# Binding a charged helical face of a plasmid maintenance killer protein

The site on this plasmid maintenance system killer protein, from unclassified Candidatus Hydrogenedentes, mixes arginine, lysine and glutamate with a few aromatic and aliphatic side chains. A binder must cover the nonpolar surface while giving polar groups partners to replace the water they lose.

Target sequence: MHVEFANKTLREFYEDWKKVRRKWGNVVARKYVERINIIKSVRDFEELQLLPGLGVHKLIGDRKGSWAMKLTGQHRLIFSIQQEQFEIVLVEEVSKHYDG

Starting minibinder, 82 residues: MSAAAAAAGLTRAERRLEARLSRELRRRVRRDAKRFGLSKKNMLITVAVYAWDRYAPRLSRRERRRLDRFLNRWIDDFIEEQ

Modelled complex:
């Protein structure tokens, strides 16, 4: 799928390893880049949802229309699907998730 | 985990891991890089995530930090060669 970024900083974090590592630390930074690579490699959103271990799920409430996937136990990638001629993933945020 | 594994055994284990990572990287570059427009750097990072997910859950906190440093050095060495 095609990937767009909600802002310049999120794009720079995908493109500049030292910046993203400095922002989120090594583990989260590697997963951020890897998750976006997975999104680029699948044909459509249905294929993405079938991949095990990503925890792709729809958000509700204030984030209605957005989706999340797991980066780590504590971090999530927040994105939306835009349908022009084909599906486009808009990377919106990396959010921190606390249990409880 | 023995003290010998913590102090010295990681070098041997790291050599085995590097060989496995190199083989997986070559496979992914051949199969996927041109098809999906991914750079070698991004494929390297993806291979590092695979290794982390496979090995980190079975490691102590100290061993995870060593794996993390090894993977990060492996990525940095490749980037500096470019």
């Amino acid at each position: 799928m095609h990937v767009e970024f909600a802002n310049k900083t999120l794009r720079e974090f995908y493109e500049d390893w030292k910046k993203v590592r400095r922002k989120w630390g090594n583990v989260v930074a590697r997963k951020y880049v890897e998750r976006i690579n997975i999104i680029k490699s699948v044909r459509d959103f249905e294929e993405l949802q079938l991949l095990p271990g990503l925890g792709v799920h729809k958000l509700i409430g204030d984030r209605k229309g957005s989706w999340a996937m797991k980066l780590t136990g504590q971090h999530r990638l927040i994105f939306s699907i835009q349908q022009e001629q084909f599906e486009i993933v808009l990377v919106e945020e990396v959010s921190k998730h606390y249990d409880g | 985990m023995s003290a010998a594994a913590a102090a010295a055994g990681l070098t041997r284990a790291e050599r085995r891991l590097e060989a496995r990572l190199s083989r997986e990287l070559r496979r992914r570059v051949r199969r996927d890089a041109k098809r999906f427009g991914l750079s070698k750097k991004n494929m390297l990072i993806t291979v590092a995530v695979y290794a982390w997910d496979r090995y980190a859950p079975r490691l102590s906190r100290r061993e995870r930090r060593r794996l993390d440093r090894f993977l990060n050095r492996w990525i940095d060495d490749f980037i500096e060669e470019q």

All structures and binding outcomes here were predicted by computer, and none was measured. Each candidate was made from the parent, the best design up to that point. Target residues are labelled as such, and all others belong to the binder.

## The contact face of helices 3 and 4

The first candidate was N42→E + V49→S + L71→R. N42 had hydrogen-bonded to target Y14 and, through backbone, target N37. V49 had rested against target R30, K31 and E34, and L71 against target R30. The variant lost much of its predicted affinity and could not be placed reliably on the target. Lost nonpolar packing or repulsion between arginines may have contributed, but the swaps were not separated.

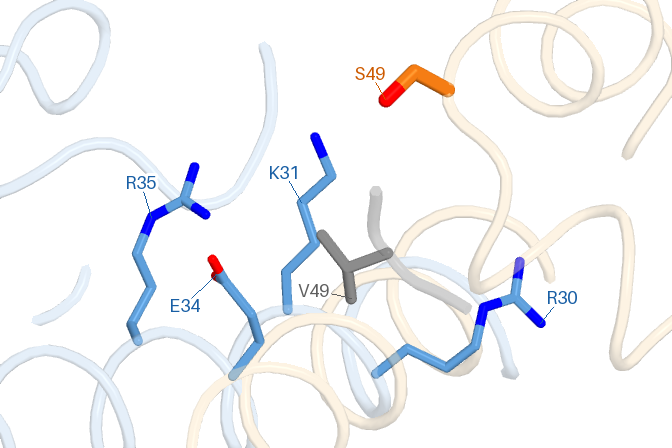
V49→S is overlaid on the parent's pose near target R30, K31, E34 and R35, with the old side chain gray, the new one orange and target residues blue. The close-ups each come from a single predicted structure, whose polar contacts are dashed; some don't hold up in repeat predictions, and the text doesn't count them.

Next came L38→W + N42→L + I45→W + D53→Q. Alongside N42's hydrogen bonds, loop residue L38 had touched target N37 and K40, I45 had met target W17, R30 and V33, and D53 had formed a salt bridge with target K31. The expected effect on affinity was severely detrimental. No dependable complex emerged, perhaps because two bulky rings crowded the interface while polar pairings were lost.

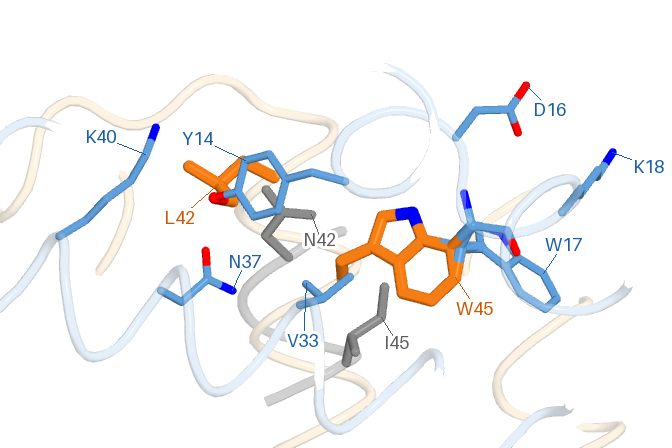
I45→W and N42→L are shown among target residues including Y14, W17, V33 and N37.

L71→M changed only the helix 4 leucine lying against target R30. It seemed to diminish predicted affinity sharply, leaving the binding geometry uncertain. Methionine is also hydrophobic, so leucine's branched, less flexible shape may have mattered.

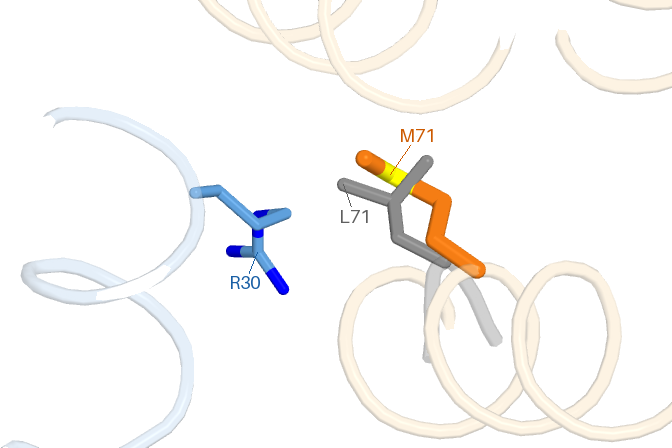
L71→M is shown beside target R30.

## Polar contacts and their surroundings

In A4→L + S22→A + Y50→W + D76→E, only D76 had held steady contacts, a hydrogen bond to target W17 and a salt bridge with target R21. The variant was predicted to bind more strongly than the parent, and all four swaps were carried forward. W50 now hydrogen-bonded to target E34, E76 kept only the salt bridge, and L4 and A22 made no lasting contact. Tryptophan's ring NH suits a carboxylate, although this candidate alone could not assign credit.

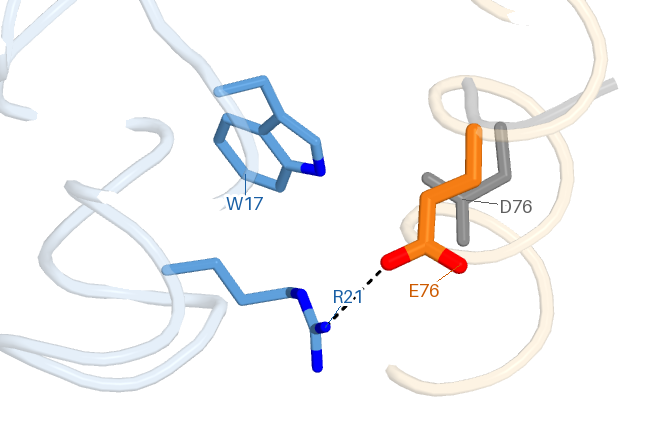
D76→E is shown with target W17 and R21.

D32→E + D68→E + E76→D altered the lengths of three acids. D32 had no regular partner, D68 had a hydrogen bond to target N26 and a salt bridge with target R30, and E76 had paired with target R21. In modelled binding, this was a large step backward, with no trustworthy placement. Since every charge was preserved, reach probably mattered at one or more positions.

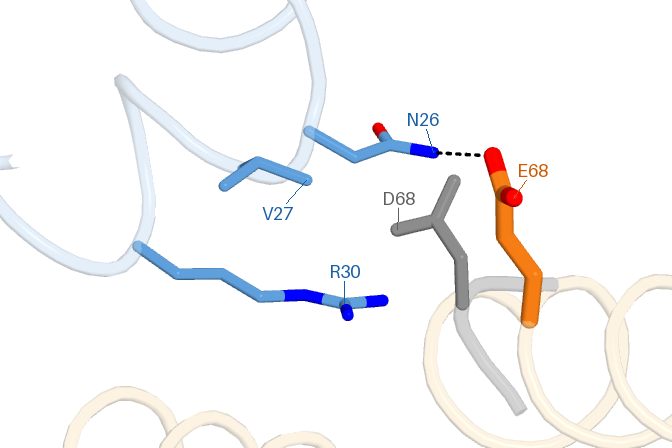
D68→E is shown near target N26, V27 and R30.

## Around and behind the contact face

In L17→R + A48→S + A56→E, A48 had grazed target R30, while the other two lacked steady contacts. The model estimated that the swaps boosted binding, and this candidate became the parent. S48 still only grazed target R30, and R17 and E56 found no partners, so contacts did not explain the gain.

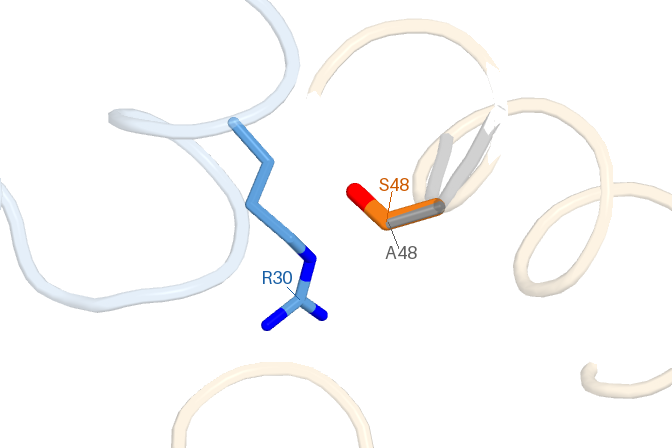
A48→S is shown beside target R30.

W74→F shrank a helix 4 ring that had no stable contact with the target. The variant gained predicted affinity, and the swap was kept. F74 made no such contact either, suggesting an indirect effect, perhaps on helix packing.

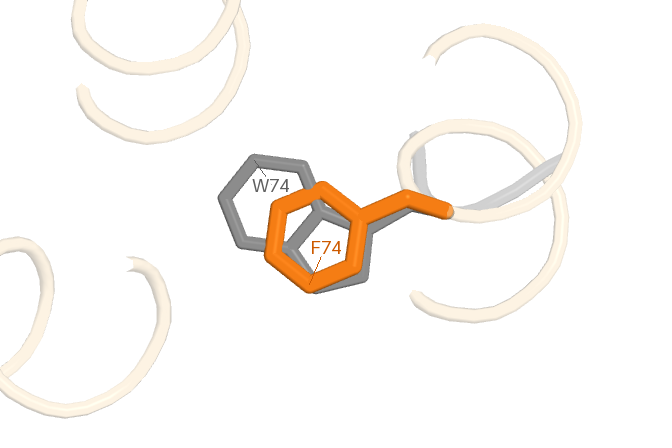
W74→F is shown with no target residue close enough to draw.

R28→A removed a helix 2 charge that had no consistent target partner. Its computed effect on affinity was beneficial, and it joined the parent. A28 added no contact. Alanine favors helices, and less positive charge might suit this largely basic site, but both explanations were conjecture.

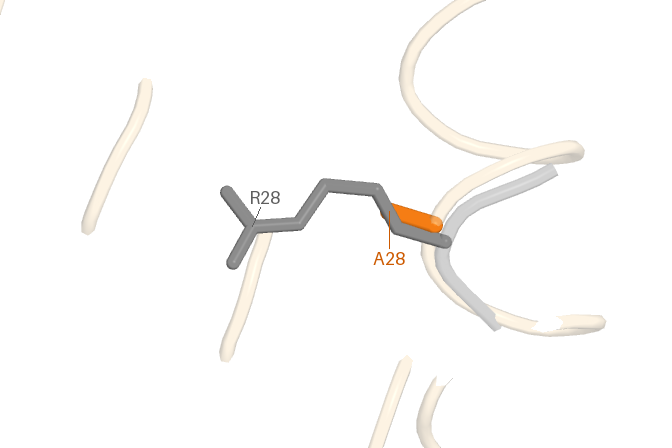
R28→A is shown without target residues, none being near enough.

## Facing target W17, R30 and E34

D53→Q + D68→E + L71→E changed the salt-bridge partners of target K31 and R30, along with the leucine against the latter. The combination seemed to diminish modelled affinity greatly, and no credible arrangement was found. Acid near an arginine apparently could not make up for altered packing and charge pairing.

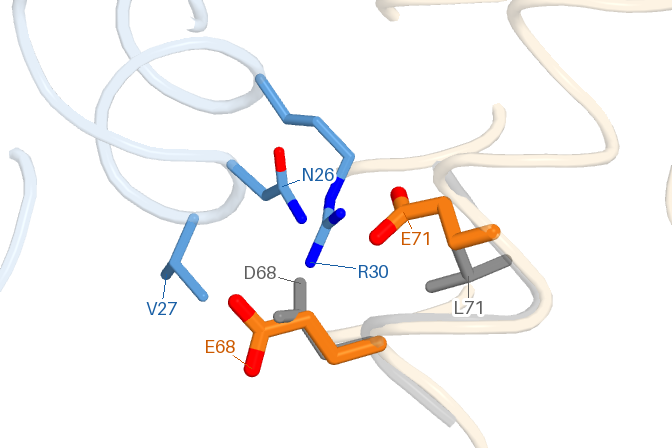
D68→E and L71→E are overlaid on the parent's pose near target N26, V27 and R30.

Before W50→Y + P57→R + N72→D + E76→D, W50 had both touched and hydrogen-bonded to target E34, P57 had no steady partner, N72 had touched target N26, and E76 had paired with target R21. The variant was predicted to bind far less strongly than the parent. Y50 kept the packing without the hydrogen bond, and R57 found no partner. D72 and D76 both formed salt bridges with target R21, I45 gained contact with target W17, and D68 added a backbone hydrogen bond with target R30. The lost bond at position 50 may have contributed, and the added contacts evidently did not compensate.

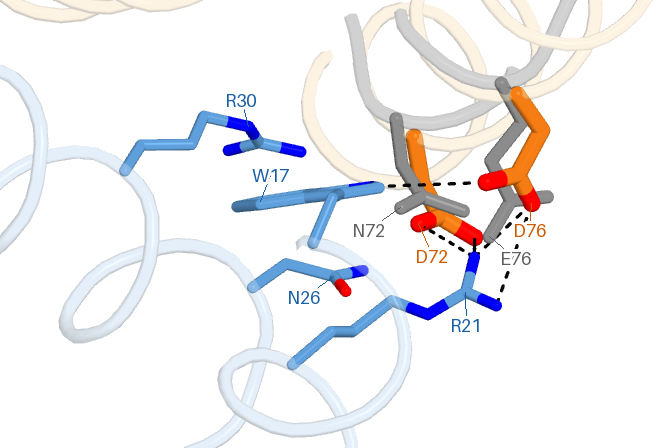
N72→D and E76→D are shown with target W17, R21, N26 and R30.

I75→V trimmed a side chain that had spanned target W17 and R30. In predicted binding, it was a step backward. V75 reached only target W17, suggesting that isoleucine's extra carbon was needed to meet the arginine.

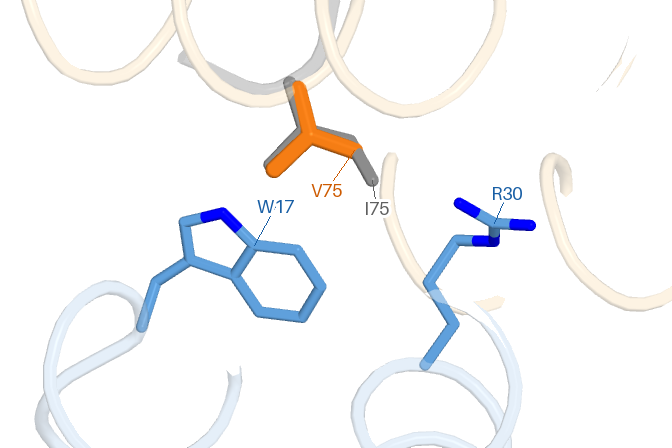
I75→V is shown with target W17 and R30.

K41→A + I45→V + D68→E + I75→L involved K41's hydrogen bond to the backbone of target E15, plus three residues that surrounded target R30 and also touched target V33, N26 and W17, respectively. The model estimated that binding was greatly diminished, and it gave no reliable complex. Individually conservative changes may together have spoiled the fit around that arginine.

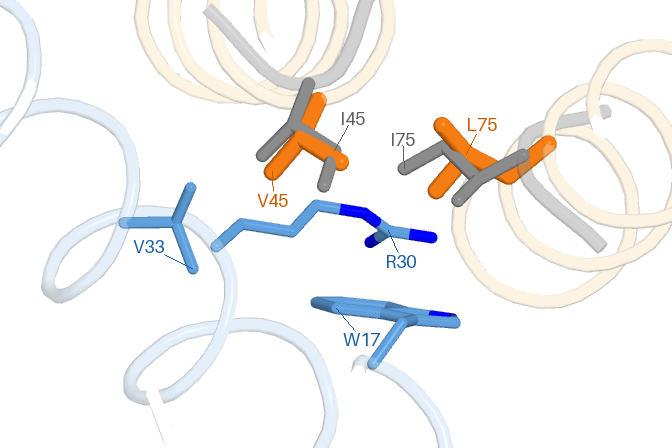
I45→V and I75→L are shown with target W17, R30 and V33.

W50→Y alone reverted the residue that lay against target E34 and hydrogen-bonded to it. The variant lost predicted affinity. Y50 still touched the glutamate but made no hydrogen bond, suggesting that tryptophan placed its donor better and had contributed to the earlier gain.

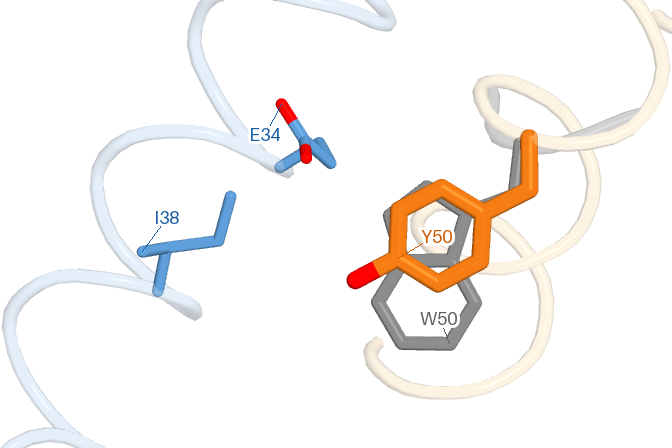
W50→Y is shown near target E34 and I38.

## Along helix 4

N72→V replaced an amide resting against target N26. Little or no effect on affinity was expected from the calculation, and the parent stayed. V72 touched target W17, R21 and N26, while E76 gained packing and a hydrogen bond with target W17. The contacts did not explain why no benefit followed.

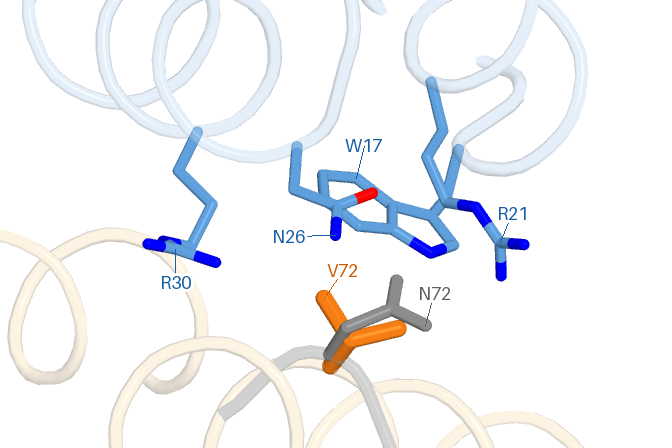
N72→V is shown among target W17, R21, N26 and R30.

L71→Y put a ring where leucine had met target R30. It seemed to diminish predicted affinity, although Y71 preserved that contact. Together with the methionine result, this suggested that leucine's shape mattered beyond simply touching the arginine.

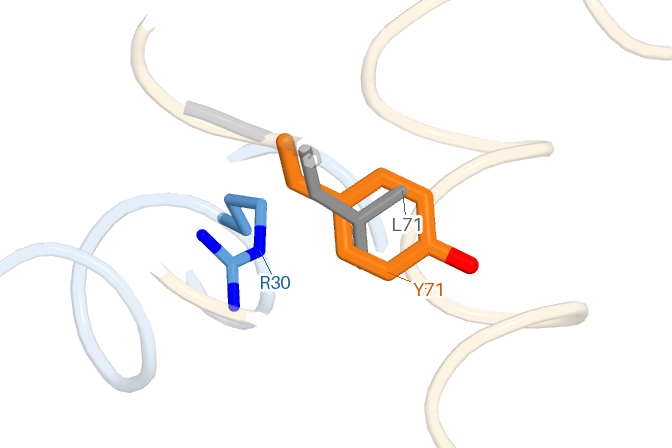
L71→Y is shown beside target R30.

E76→I removed the acid paired with target R21. The variant was predicted to bind much less strongly than the parent. I76 only brushed target W17 and R21, and N42 lost its packing against target N37. The missing salt bridge was the likeliest cause.

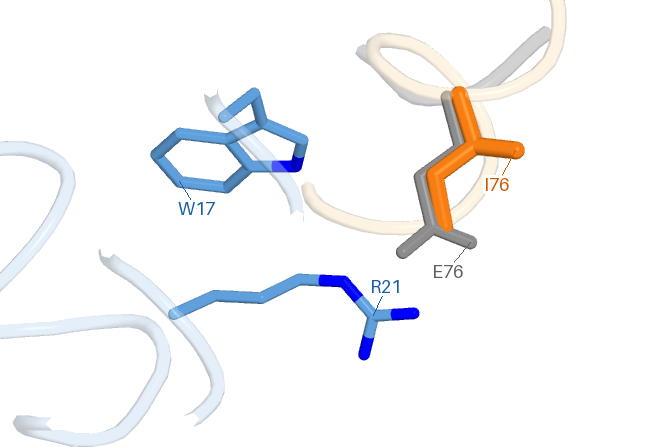
E76→I is shown with target W17 and R21.

## The start of helix 3

K41→S shortened the residue that had hydrogen-bonded to the backbone of target E15. In modelled binding, it was neither a clear gain nor a clear loss, and it was not kept. S41 had no lasting contact and N42 lost packing against target N37, while I45 gained it with target W17. The lysine's bond was perhaps dispensable, or its loss was offset.

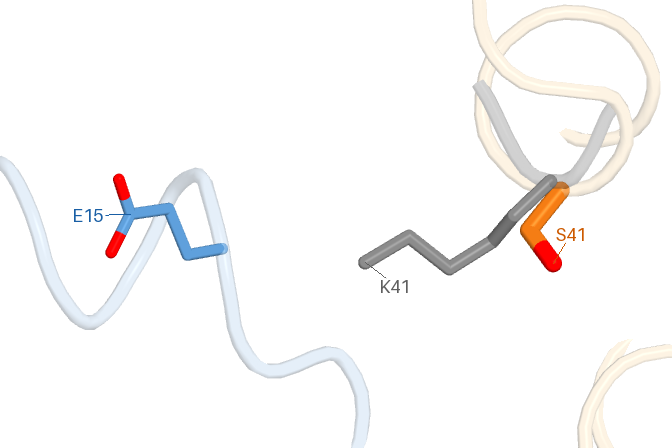
K41→S is shown near target E15.

## What this target wants from a binder

The best design carried A4→L + L17→R + S22→A + R28→A + A48→S + Y50→W + A56→E + W74→F + D76→E. It was predicted to bind far better than the start, with a confidently modelled interface.

Final sequence: MSALAAAAGLTRAERRREARLARELRRAVRRDAKRFGLSKKNMLITVSVWAWDRYEPRLSRRERRRLDRFLNRFIEDFIEEQ

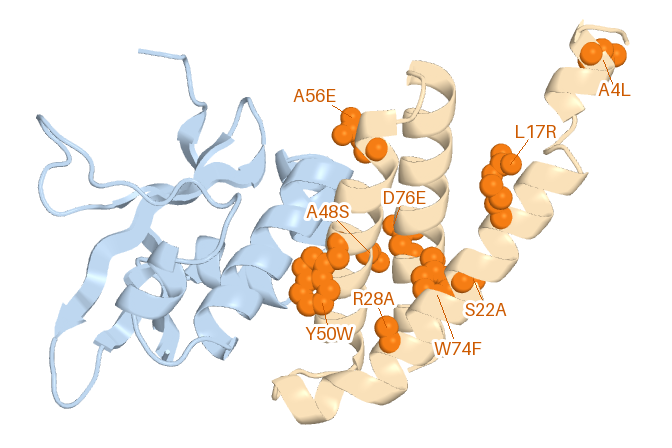
The final complex is shown with the target pale blue, the binder pale orange and side chains that differ from the start as orange spheres.

The predictions favored branched nonpolar side chains around target R30. Single swaps supported leucine at 71 and isoleucine at 75, whereas I45 and V49 were changed only in combinations. They also favored tryptophan at 50 to hydrogen-bond with target E34, and an acid at 76, glutamate in the best design, to pair with target R21.

N42, D53 and D68 supplied polar partners for target Y14 and N37, target K31, and target N26 and R30, respectively. Every candidate that altered them fared far worse in the model, although none was tested alone. Positions 41 and 72 each tolerated a swap, and F74 and A28 improved predicted binding without steady target contact.

The predictions argued against reshaping the cluster around target R30, removing the acid at 76, or assuming that a similar side chain is harmless or an extra contact helpful.